Target: putative prefoldin subunit 5, from Selenastraceae: MRASATQLSSVRESVESNCNDLADKSMQLQRLMAHFSSSNRAVQGLADSKPGQPLMVPLTESLYVPAKLADTRSVLVDVGTGYFVQMTTDAASDFCRRKSTKLEDTLKTVNQTLGEKRRALSQIDEVLAQKMAAGRQQQQQQQQQQPQQQTRGKSG
Starting binder design: MEFYLIKDKDGNAYLVLRFSGIIFAPIEVSEEVFELIKEEKEKNPNLPVKLGKDKIISIEEGKEYINQ

Co-folded model of the target and the binder:
């Protein structure tokens, strides 16, 4: 009986940990989706900027170099293999949109799984509460048997 | 913040910095500034500039990465 409640408590910790991991993943996916949306908006705004705009780039707090904004219709996209892919702002916007759509699909799956795990956690908590109540009732029954013996043995 | 100091195939020099997410903006610098940054990196290896490891490829060359 104690091993069963102990086993459920261990399972509860595991399920709760999975819920926390999934919730963190959901938040990371939401941030990444917002990042692509912001990138898409920024790319469109860059296309409206004038090329050749001079600026001073801070390499350190005390070292600035003169530079200029090159081509506002073209950006570099980091594809994660040590390459930057040069593409138009329209192509980059389309890329951001497609990636955001794929992330949305993954996010739906993660949130569905999280909902399932949260429901399982609630069910485990209900069973643990029932086992704790049953254990208290057995202790009360054992204590009721002892008071009769003491009452009979004493005189006042 | 980190920059990449890079030249394209035509010899144009850029500082490349993250504009938003995976989108990077090339910021054109003169050849004189390019050499100055290289000299400063040699004097100070902690300068937040990376020299020339990433390559710029065309959308045609990178098609397999873009269309997946």
């Amino acid at each position: 009986m104690r091993a069963s409640a102990t086993q459920l408590s261990s399972v509860r910790e595991s399920v709760e940990s999975n819920c926390n991991d999934l919730a963190d993943k959901s938040m990371q996916l939401q941030r990444l989706m917002a990042h692509f949306s912001s990138s898409n908006r920024a790319v469109q705004g860059l296309a409206d900027s004038k090329p050749g705009q001079p600026l001073m780039v801070p390499l350190t707090e005390s070292l600035y170099v003169p530079a200029k904004l090159a081509d506002t219709r073209s950006v570099l996209v980091d594809v994660g293999t040590g390459y930057f892919v040069q593409m138009t702002t329209d192509a980059a916007s389309d890329f951001c949109r497609r990636k955001s759509t794929k992330l949305e699909d993954t996010l739906k799956t993660v949130n569905q799984t999280l909902g399932e795990k949260r429901r399982a956690l609630s069910q485990i908590d209900e069973v643990l509460a029932q086992k704790m109540a049953a254990g208290r009732q057995q202790q009360q029954q054992q204590q009721q048997q002892q008071p009769q013996q003491q009452t009979r043995g004493k005189s006042g | 913040m980190e920059f990449y100091l890079i030249k394209d195939k035509d010899g144009n020099a850029y500082l490349v910095l993250r504009f938003s997410g995976i989108i990077f903006a090339p910021i054109e610098v003169s050849e004189e500034v390019f050499e100055l940054i290289k000299e400063e990196k040699e004097k100070n290896p902690n300068l937040p500039v990376k020299l020339g490891k990433d390559k710029i490829i065309s959308i045609e060359e990178g098609k397999e990465y873009i269309n997946q």

The structures described here, and every change in binding, are a computational model's predictions; none of them has been observed in an experiment.

## L47P

Incorporating L47P into the starting design, which serves as the first parent, is predicted to reduce affinity by a large margin. Leu47 lies in a binder loop and makes only light contact with the target's Leu59, Thr60 and Leu63. In the variant, Pro47 has no reliably modelled position against the target. So little contact is at stake that its loss alone hardly accounts for the size of the drop. Proline restricts the backbone, so the mutation may disturb the binder's own loop. The parent is unchanged.

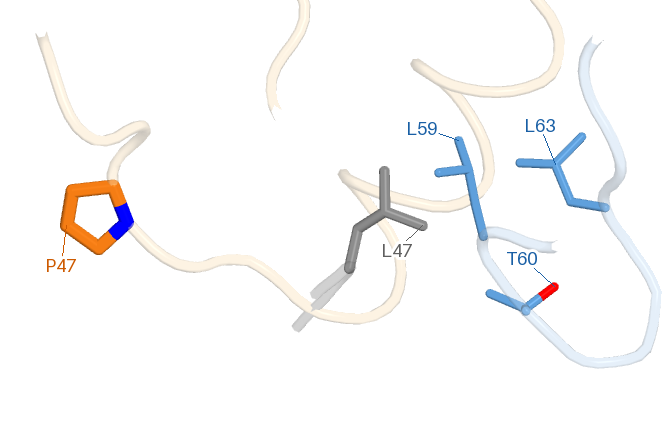
Close-up of L47P laid onto the parent's pose, with the old side chain in gray, the new one in orange and the target's Leu59, Thr60 and Leu63 in blue. The close-ups each come from a single predicted structure, whose polar contacts are dashed; the text follows the consensus of the predictions, so the two can differ.

## F3I with S20T

The variant carrying F3I and S20T gives predicted affinity parity with the parent. Phe3, on binder strand 1, packs against the target's Val57 and Leu59; Ile3 only grazes Pro58 and Leu59. On strand 2, Ser20 lightly touches the target's Ser38, Ser39 and Ala42, whereas Thr20 packs against Ser39 and Ala42 and forms a hydrogen bond to Ser39 through its own backbone. The firmer contact at position 20 may offset the weaker one at position 3, but the pair does not separate the two effects. Neither mutation is carried forward.

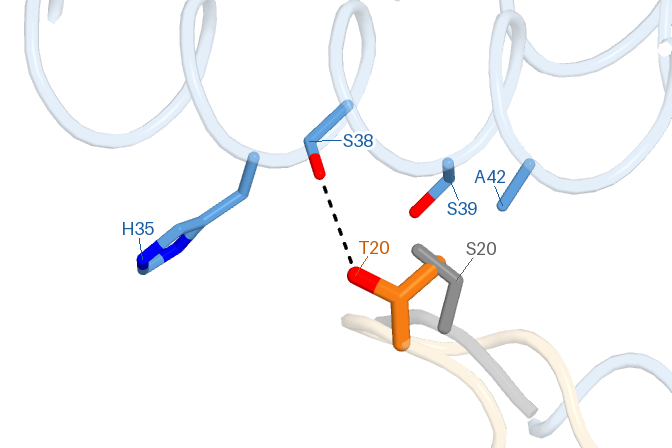
Close-up of S20T, with the old side chain in gray, the new one in orange and the target's His35, Ser38, Ser39 and Ala42 in blue.

## F19P with G21H

With F19P and G21H introduced together, predicted affinity for the target is maintained. Phe19, on binder strand 2, packs against the target's Ala42 and Leu46, and Pro19 keeps no steady contact there. Two residues along, in a loop, Gly21 has no side chain to offer and only brushes the target's His35 and Ser39, while His21 packs against His35. This new contact between two aromatic rings may make up for the lost phenylalanine, although the result cannot be divided between the mutations. The parent stays as it is.

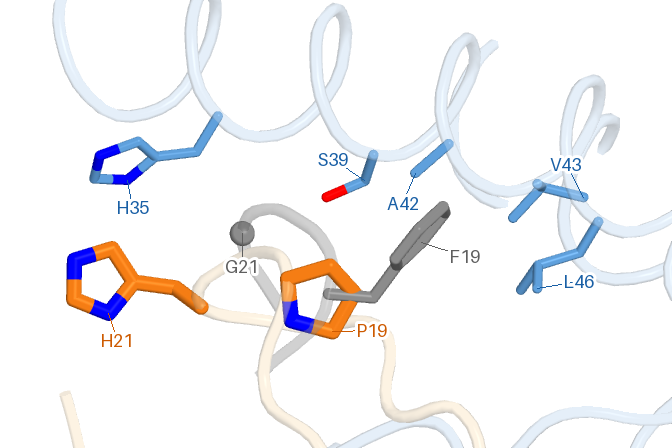
Close-up of G21H and F19P, with the old side chains in gray, the new ones in orange and the target's His35, Ser39, Ala42, Val43 and Leu46 in blue.

## E28T

Should E28T be adopted, the model expects the target to be held about as tightly as before. Glu28 sits on binder strand 3, where its backbone pairs with the backbone of the target's Lys68 and its side chain lies against the same lysine. Thr28 keeps the backbone pairing, adds a side-chain hydrogen bond to the backbone of Lys68, and packs against Ala70 instead of the lysine side chain. Threonine is smaller and uncharged but still polar, so the new hydrogen bond plausibly compensates for the lost contact. The parent is retained.

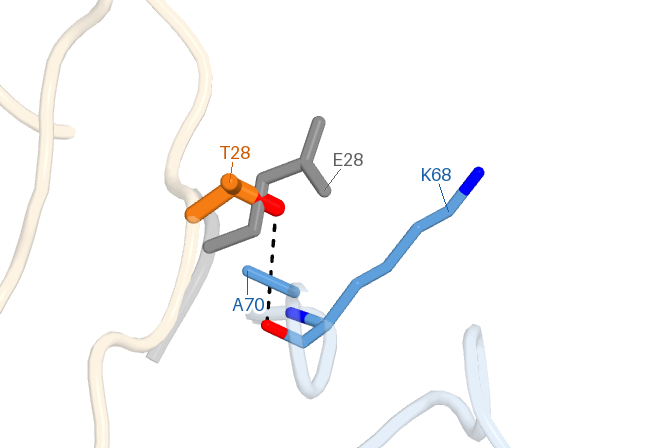
Close-up of E28T, with the old side chain in gray, the new one in orange and the target's Lys68 and Ala70 in blue.

## Y65I

Incorporating Y65I is not predicted to alter affinity appreciably. Tyr65, on binder helix 2, packs against the target's Val79 and Tyr83. Ile65 keeps Val79 but loses Tyr83. Elsewhere in the model, the binder's Ser20 gains a hydrogen bond to the target's Ser38, and Ile27 packs against Ala67. Isoleucine is nonpolar and suits a valine neighbor, which may be enough at this position. The mutation is not carried forward.

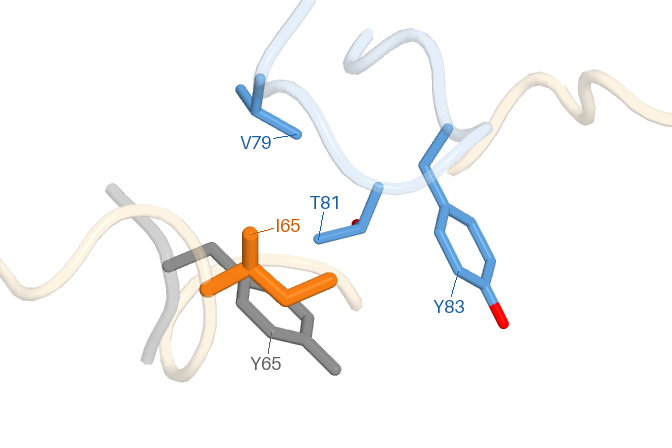
Close-up of Y65I, with the old side chain in gray, the new one in orange and the target's Val79, Thr81 and Tyr83 in blue.

## K55R with Y65F

The variant with K55R and Y65F again shows predicted affinity parity. Lys55 lies in a binder loop, pairs through its backbone with the target's Gly82 and Phe84, and packs against Tyr83. Arg55, equally positive, reproduces all of these contacts. Phe65 stays on the target's Val79 but exchanges Tyr83 for Thr81. Phenylalanine is tyrosine without its hydroxyl, so that group does not appear to be essential here, at least alongside K55R. The parent remains the starting design.

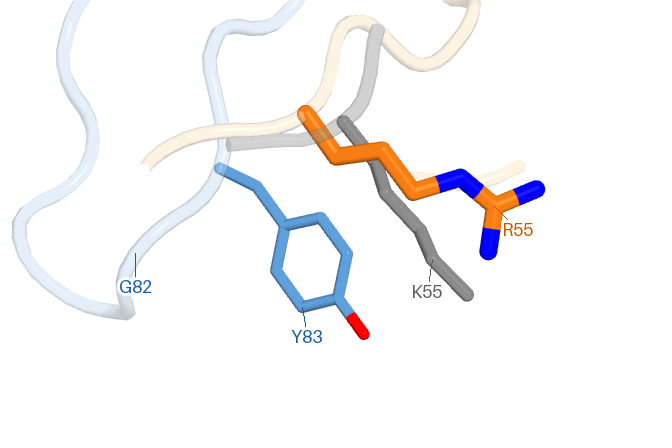
Close-up of K55R, with the old side chain in gray, the new one in orange and the target's Gly82 and Tyr83 in blue.

## D54P

With D54P introduced alone, predicted affinity for the target is greatly improved. Asp54, in the loop just before Lys55, packs against the target's Gly82 and Phe84; Pro54 keeps only Phe84. The surrounding contacts shift both ways. Ser20 gains a hydrogen bond to the target's Ser38 and Ile27 packs against Ala67, while Val16 and Pro26 move off Leu76 and Phe19 leaves Ala42. This tally does not explain so large a gain. One plausible contribution is that proline removes a negative charge from beside a nonpolar phenylalanine. D54P is carried forward, and the variant becomes the parent.

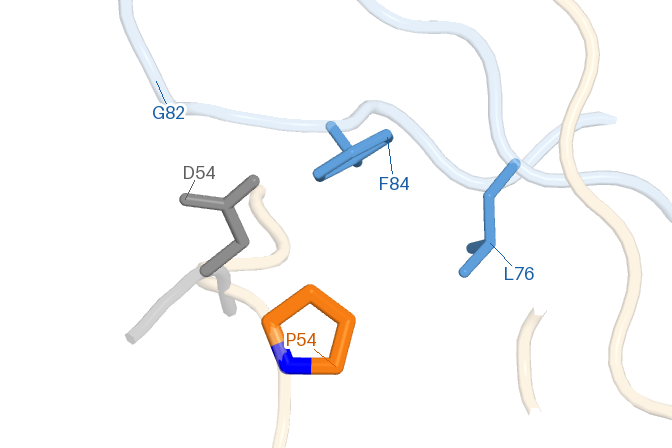
Close-up of D54P, with the old side chain in gray, the new one in orange and the target's Leu76, Gly82 and Phe84 in blue.

## I22T with P26A

Should I22T and P26A be adopted on top of D54P, the target is predicted to be held more tightly. In the parent, Ile22 sits in a binder loop, packs against the target's Phe36, Val77 and Phe95, and makes backbone hydrogen bonds to Ser39 and Asp78. Thr22 retains only the backbone pairing with Asp78. On strand 3, Pro26 and Ala26 alike just graze the target's Ala70. Elsewhere, Leu15 reaches Leu59, Phe19 returns to Ala42, and Ser20 bonds to Ser39 instead of Ser38, while Ile23 leaves Ser39. The direct contacts at the mutated positions do not account for the improvement, and neither mutation can be credited separately. Both are carried forward, so the parent now contains D54P, I22T and P26A.

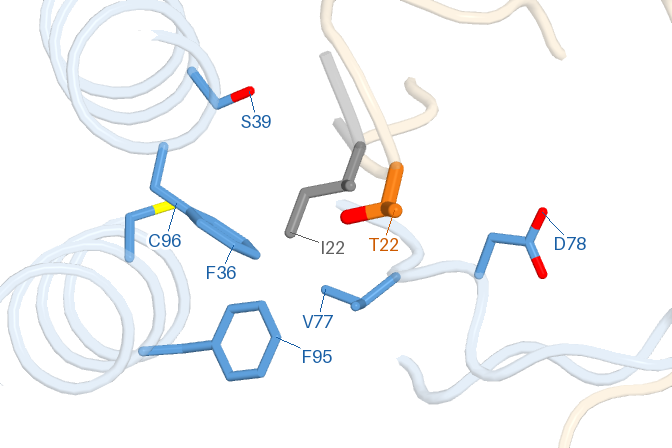
Close-up of I22T, with the old side chain in gray, the new one in orange and the target's Phe36, Ser39, Val77, Asp78, Phe95 and Cys96 in blue.

## Q68D

Incorporating Q68D is not predicted to alter affinity appreciably. Gln68, in the loop at the binder's C-terminal end, makes backbone hydrogen bonds to the target's Lys99 and Lys102. Asp68 loses both and only lightly touches Arg98 and Lys102. The negative charge of aspartate should be attracted to this positively charged patch, which may offset the missing hydrogen bonds. The parent keeps Gln68.

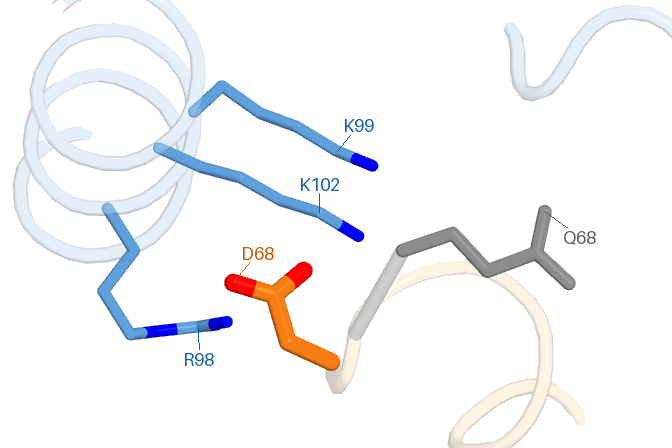
Close-up of Q68D, with the old side chain in gray, the new one in orange and the target's Arg98, Lys99 and Lys102 in blue.

## I23V with E28D

The variant with I23V and E28D shows a predicted affinity loss. Ile23, on binder strand 3, packs against the target's Val43 and Val75, and the smaller Val23 touches the same two residues. Asp28 keeps the backbone pairing with the target's Lys68, but its side chain moves from that lysine to Ala70. Thr28 makes the same move without a predicted penalty, so the shift alone is a poor explanation. Valine's smaller bulk may fill the space beside Val43 and Val75 less well, but the paired mutations leave this open. The parent stands.

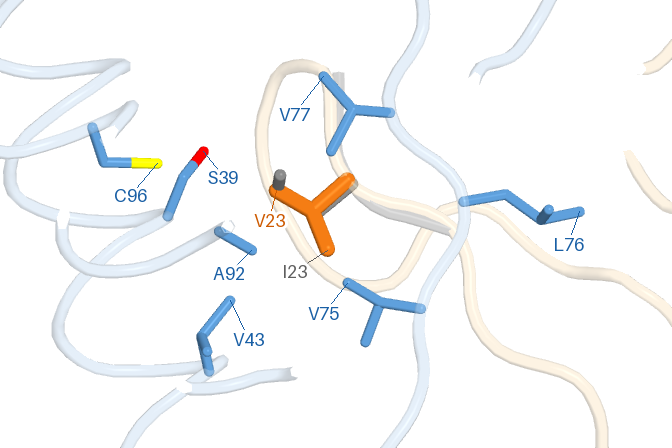
Close-up of I23V, with the old side chain in gray, the new one in orange and the target's Ser39, Val43, Val75, Leu76, Val77, Ala92 and Cys96 in blue.

## I23Y with I27V

With I23Y and I27V introduced together, predicted affinity for the target is maintained. Tyr23 keeps the target's Val43 and Val75 and extends to Ser39, Val77, Ala92 and Cys96. Val27, also on strand 3, keeps Ala67 and adds Leu55 and Leu69. Against these gains, Leu15 loses Leu59, and Ser20 loses its packing and backbone hydrogen bond to Ser39. The large aromatic side chain is evidently accommodated in the model, yet its wider contact may be offset by the losses nearby. Neither mutation is carried forward.

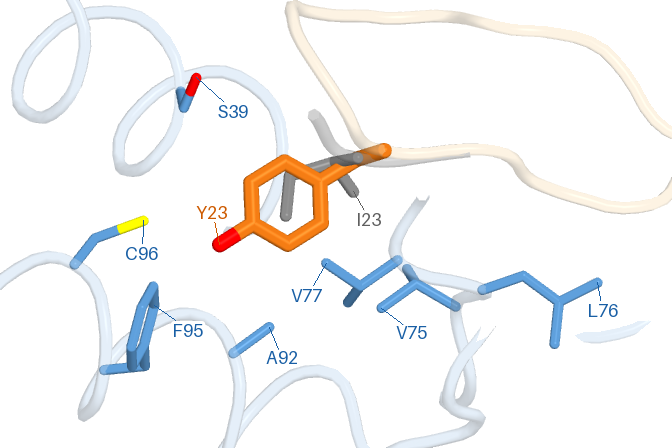
Close-up of I23Y, with the old side chain in gray, the new one in orange and the target's Ser39, Val75, Leu76, Val77, Ala92, Phe95 and Cys96 in blue.

## F24D

Should F24D be adopted, the target is predicted to be held far more weakly. Phe24, on binder strand 3, pairs through its backbone with the target's Leu76 and packs its ring against Leu76, Asp78 and Phe84. Asp24 preserves the backbone pairing but loses all of the packing. A small, negatively charged side chain is poorly suited to replace an aromatic ring beside leucine and phenylalanine, which probably underlies the drop. Phe24 is retained.

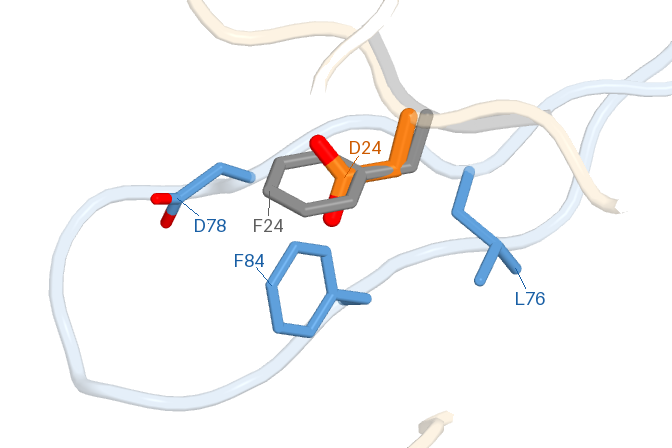
Close-up of F24D, with the old side chain in gray, the new one in orange and the target's Leu76, Asp78 and Phe84 in blue.

## E28P with I57L

Incorporating E28P and I57L is predicted to reduce affinity by a large margin. Pro28 loses the backbone pairing with the target's Lys68 and packs only against Ala70. In the loop before helix 2, Ile57 packs against the target's Tyr83 and Val85, while Leu57 keeps Tyr83 alone, though it retains the backbone pairing with Phe84 and adds one with Gln86. Proline has no backbone N–H, so its disruption of the strand pairing is a likely contributor; the variant cannot exclude a cost from I57L. The parent is unchanged.

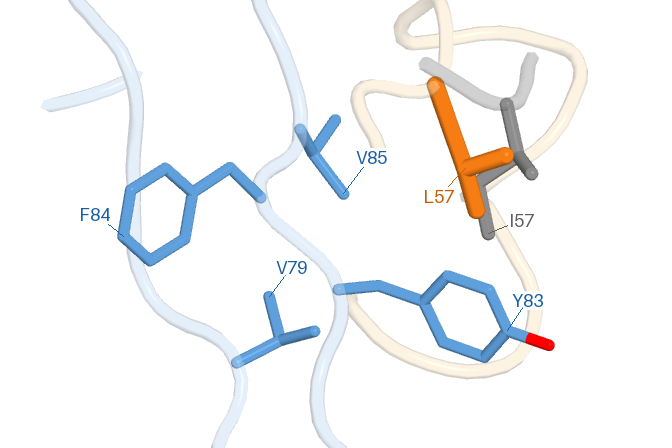
Close-up of I57L, with the old side chain in gray, the new one in orange and the target's Val79, Tyr83, Phe84 and Val85 in blue.

## N67Y

The N67Y variant shows predicted affinity parity. Asn67, near the end of binder helix 2, hydrogen-bonds to the target's Arg98 and, through its backbone, to Lys102. Tyr67 gives up both bonds and packs against Arg98 instead. An aromatic ring can interact favorably with a positively charged arginine, which may balance the exchange. Asn67 remains in the parent.

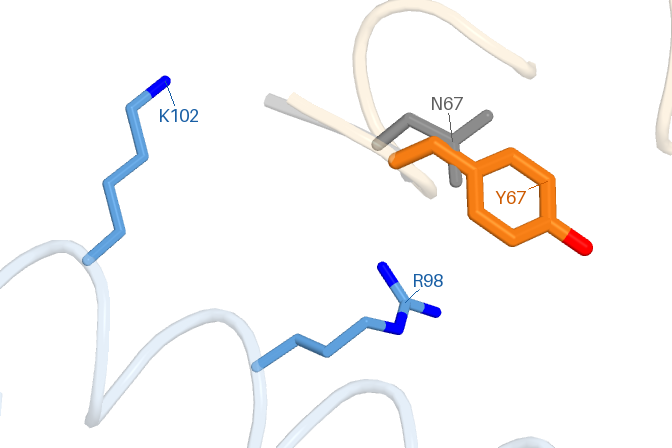
Close-up of N67Y, with the old side chain in gray, the new one in orange and the target's Arg98 and Lys102 in blue.

## F3I with I57E

With F3I and I57E introduced together, predicted affinity for the target is much worsened. In the parent, Phe3 packs against the target's Val57 and Leu59, and Ile57 against Tyr83 and Val85. Neither replacement has a reliably modelled position. Since F3I alongside S20T shows parity in the earlier parent, suspicion falls on I57E, which places a negative charge where a nonpolar side chain meets Val85. The two mutations are nevertheless not separated here. The parent is kept.

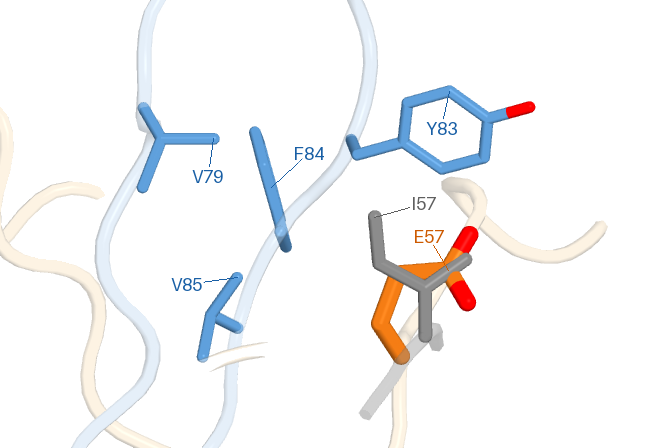
Close-up of I57E, with the old side chain in gray, the new one in orange and the target's Val79, Tyr83, Phe84 and Val85 in blue.

## F24Q

Should F24Q be adopted, the target is again predicted to be held far more weakly. Gln24 keeps the backbone pairing with the target's Leu76 and still packs against Phe84, but loses the side-chain contact with Leu76 and Asp78. Nearby, the binder's Leu17 also leaves Val57. Glutamine carries no charge, so charge cannot be the whole problem at this position; the shared feature of Asp24 and Gln24 is a polar side chain in place of a nonpolar ring. Phe24 stays.

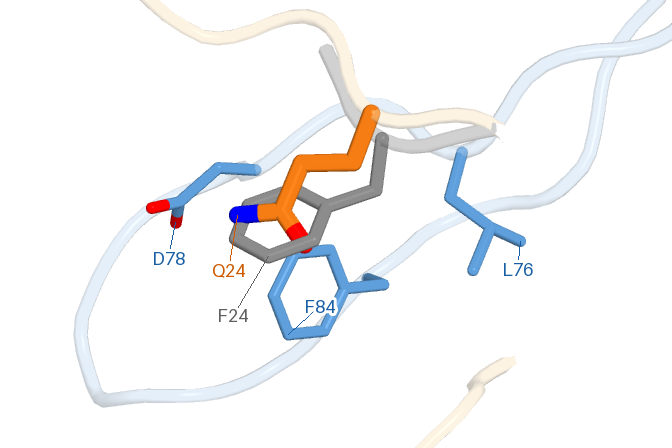
Close-up of F24Q, with the old side chain in gray, the new one in orange and the target's Leu76, Asp78 and Phe84 in blue.

## V29Q

Incorporating V29Q is predicted to reduce affinity by a large margin. Val29, in the loop after strand 3, packs against the target's Ala67. Gln29 loses this contact, and its side chain hydrogen-bonds to the backbone of Pro66 instead. At the same time, Leu15 leaves Leu59 and Glu40 leaves Leu63. A polar side chain is a poor match for the nonpolar surface at Ala67, and the new hydrogen bond does not appear to compensate. Val29 is retained.

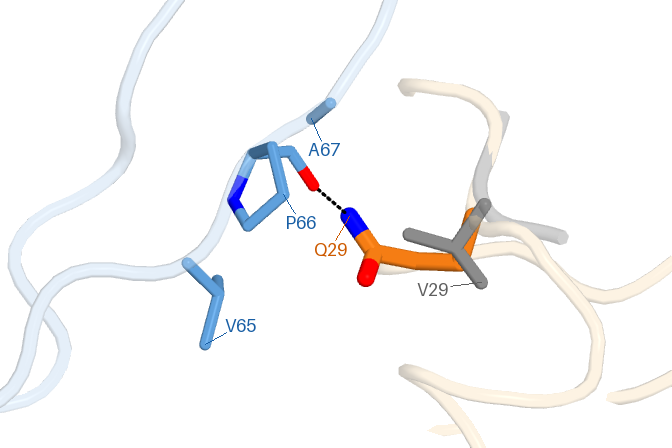
Close-up of V29Q, with the old side chain in gray, the new one in orange and the target's Val65, Pro66 and Ala67 in blue.

## F3H

The F3H variant shows a predicted affinity loss. His3 still packs against the target's Leu59 but no longer against Val57. Histidine is aromatic like phenylalanine, yet smaller and more polar, and so probably less suited to these two nonpolar residues. The parent keeps Phe3.

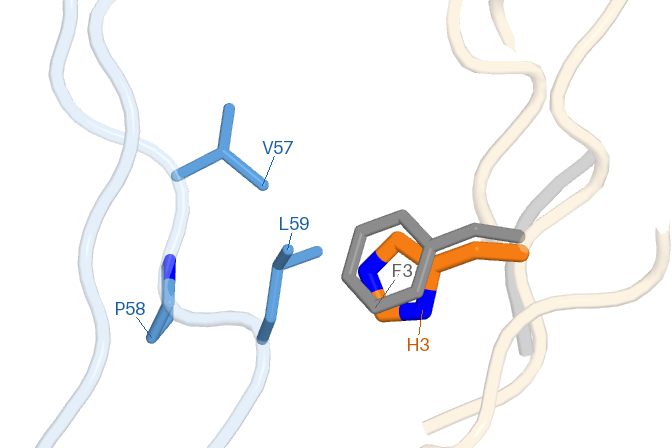
Close-up of F3H, with the old side chain in gray, the new one in orange and the target's Val57, Pro58 and Leu59 in blue.

## The final design

The best design by prediction is the parent carrying D54P, I22T and P26A, with a large predicted gain over the starting design.

Final binder design: MEFYLIKDKDGNAYLVLRFSGTIFAAIEVSEEVFELIKEEKEKNPNLPVKLGKPKIISIEEGKEYINQ

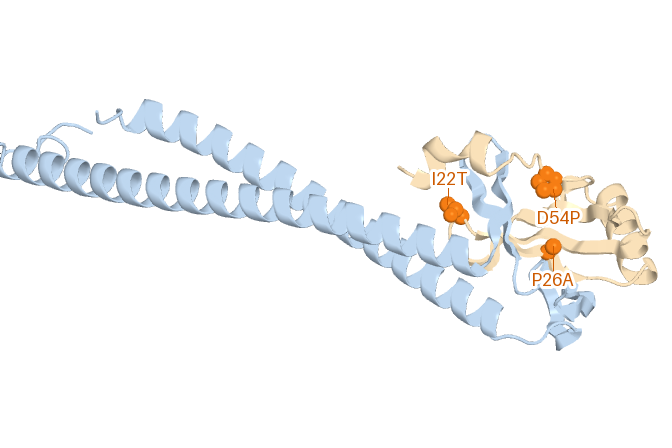
The whole final complex, with the target in pale blue, the binder in pale orange and the side chains that differ from the starting design shown as orange spheres.

## What this target favors in a binder

The predictions favor a nonpolar binder face joined to the target by backbone pairing. Position 24 gives the clearest lesson: it calls for a large nonpolar side chain such as phenylalanine against the target's Leu76 and Phe84, since both polar replacements are predicted to be very costly even with the backbone pairing intact. Position 29 favors valine beside Ala67. Position 3 favors phenylalanine against Val57 and Leu59; histidine is predicted to be worse, while isoleucine is tolerated only in company with S20T.

At position 28, the backbone pairing with Lys68 seems to matter more than the side chain. Threonine preserves it at no predicted cost, and proline, which breaks it, appears in a much weaker variant, though together with I57L. Position 57 is best left as isoleucine, but both of its replacements are tested in pairs. Position 23 accepts tyrosine alongside I27V, whereas the case against valine is clouded by E28D.

The edges are more permissive. Position 65 tolerates isoleucine, and also phenylalanine alongside K55R. Near the target's Arg98 and Lys102, tyrosine at 67 and aspartate at 68 are each predicted to be neutral. Proline depends on its setting: it is strongly favored at 54, apparently harmful at 47, and best avoided at 28, where the strands pair. Threonine at 22 with alanine at 26 is favored as a pair, for reasons the contacts do not reveal.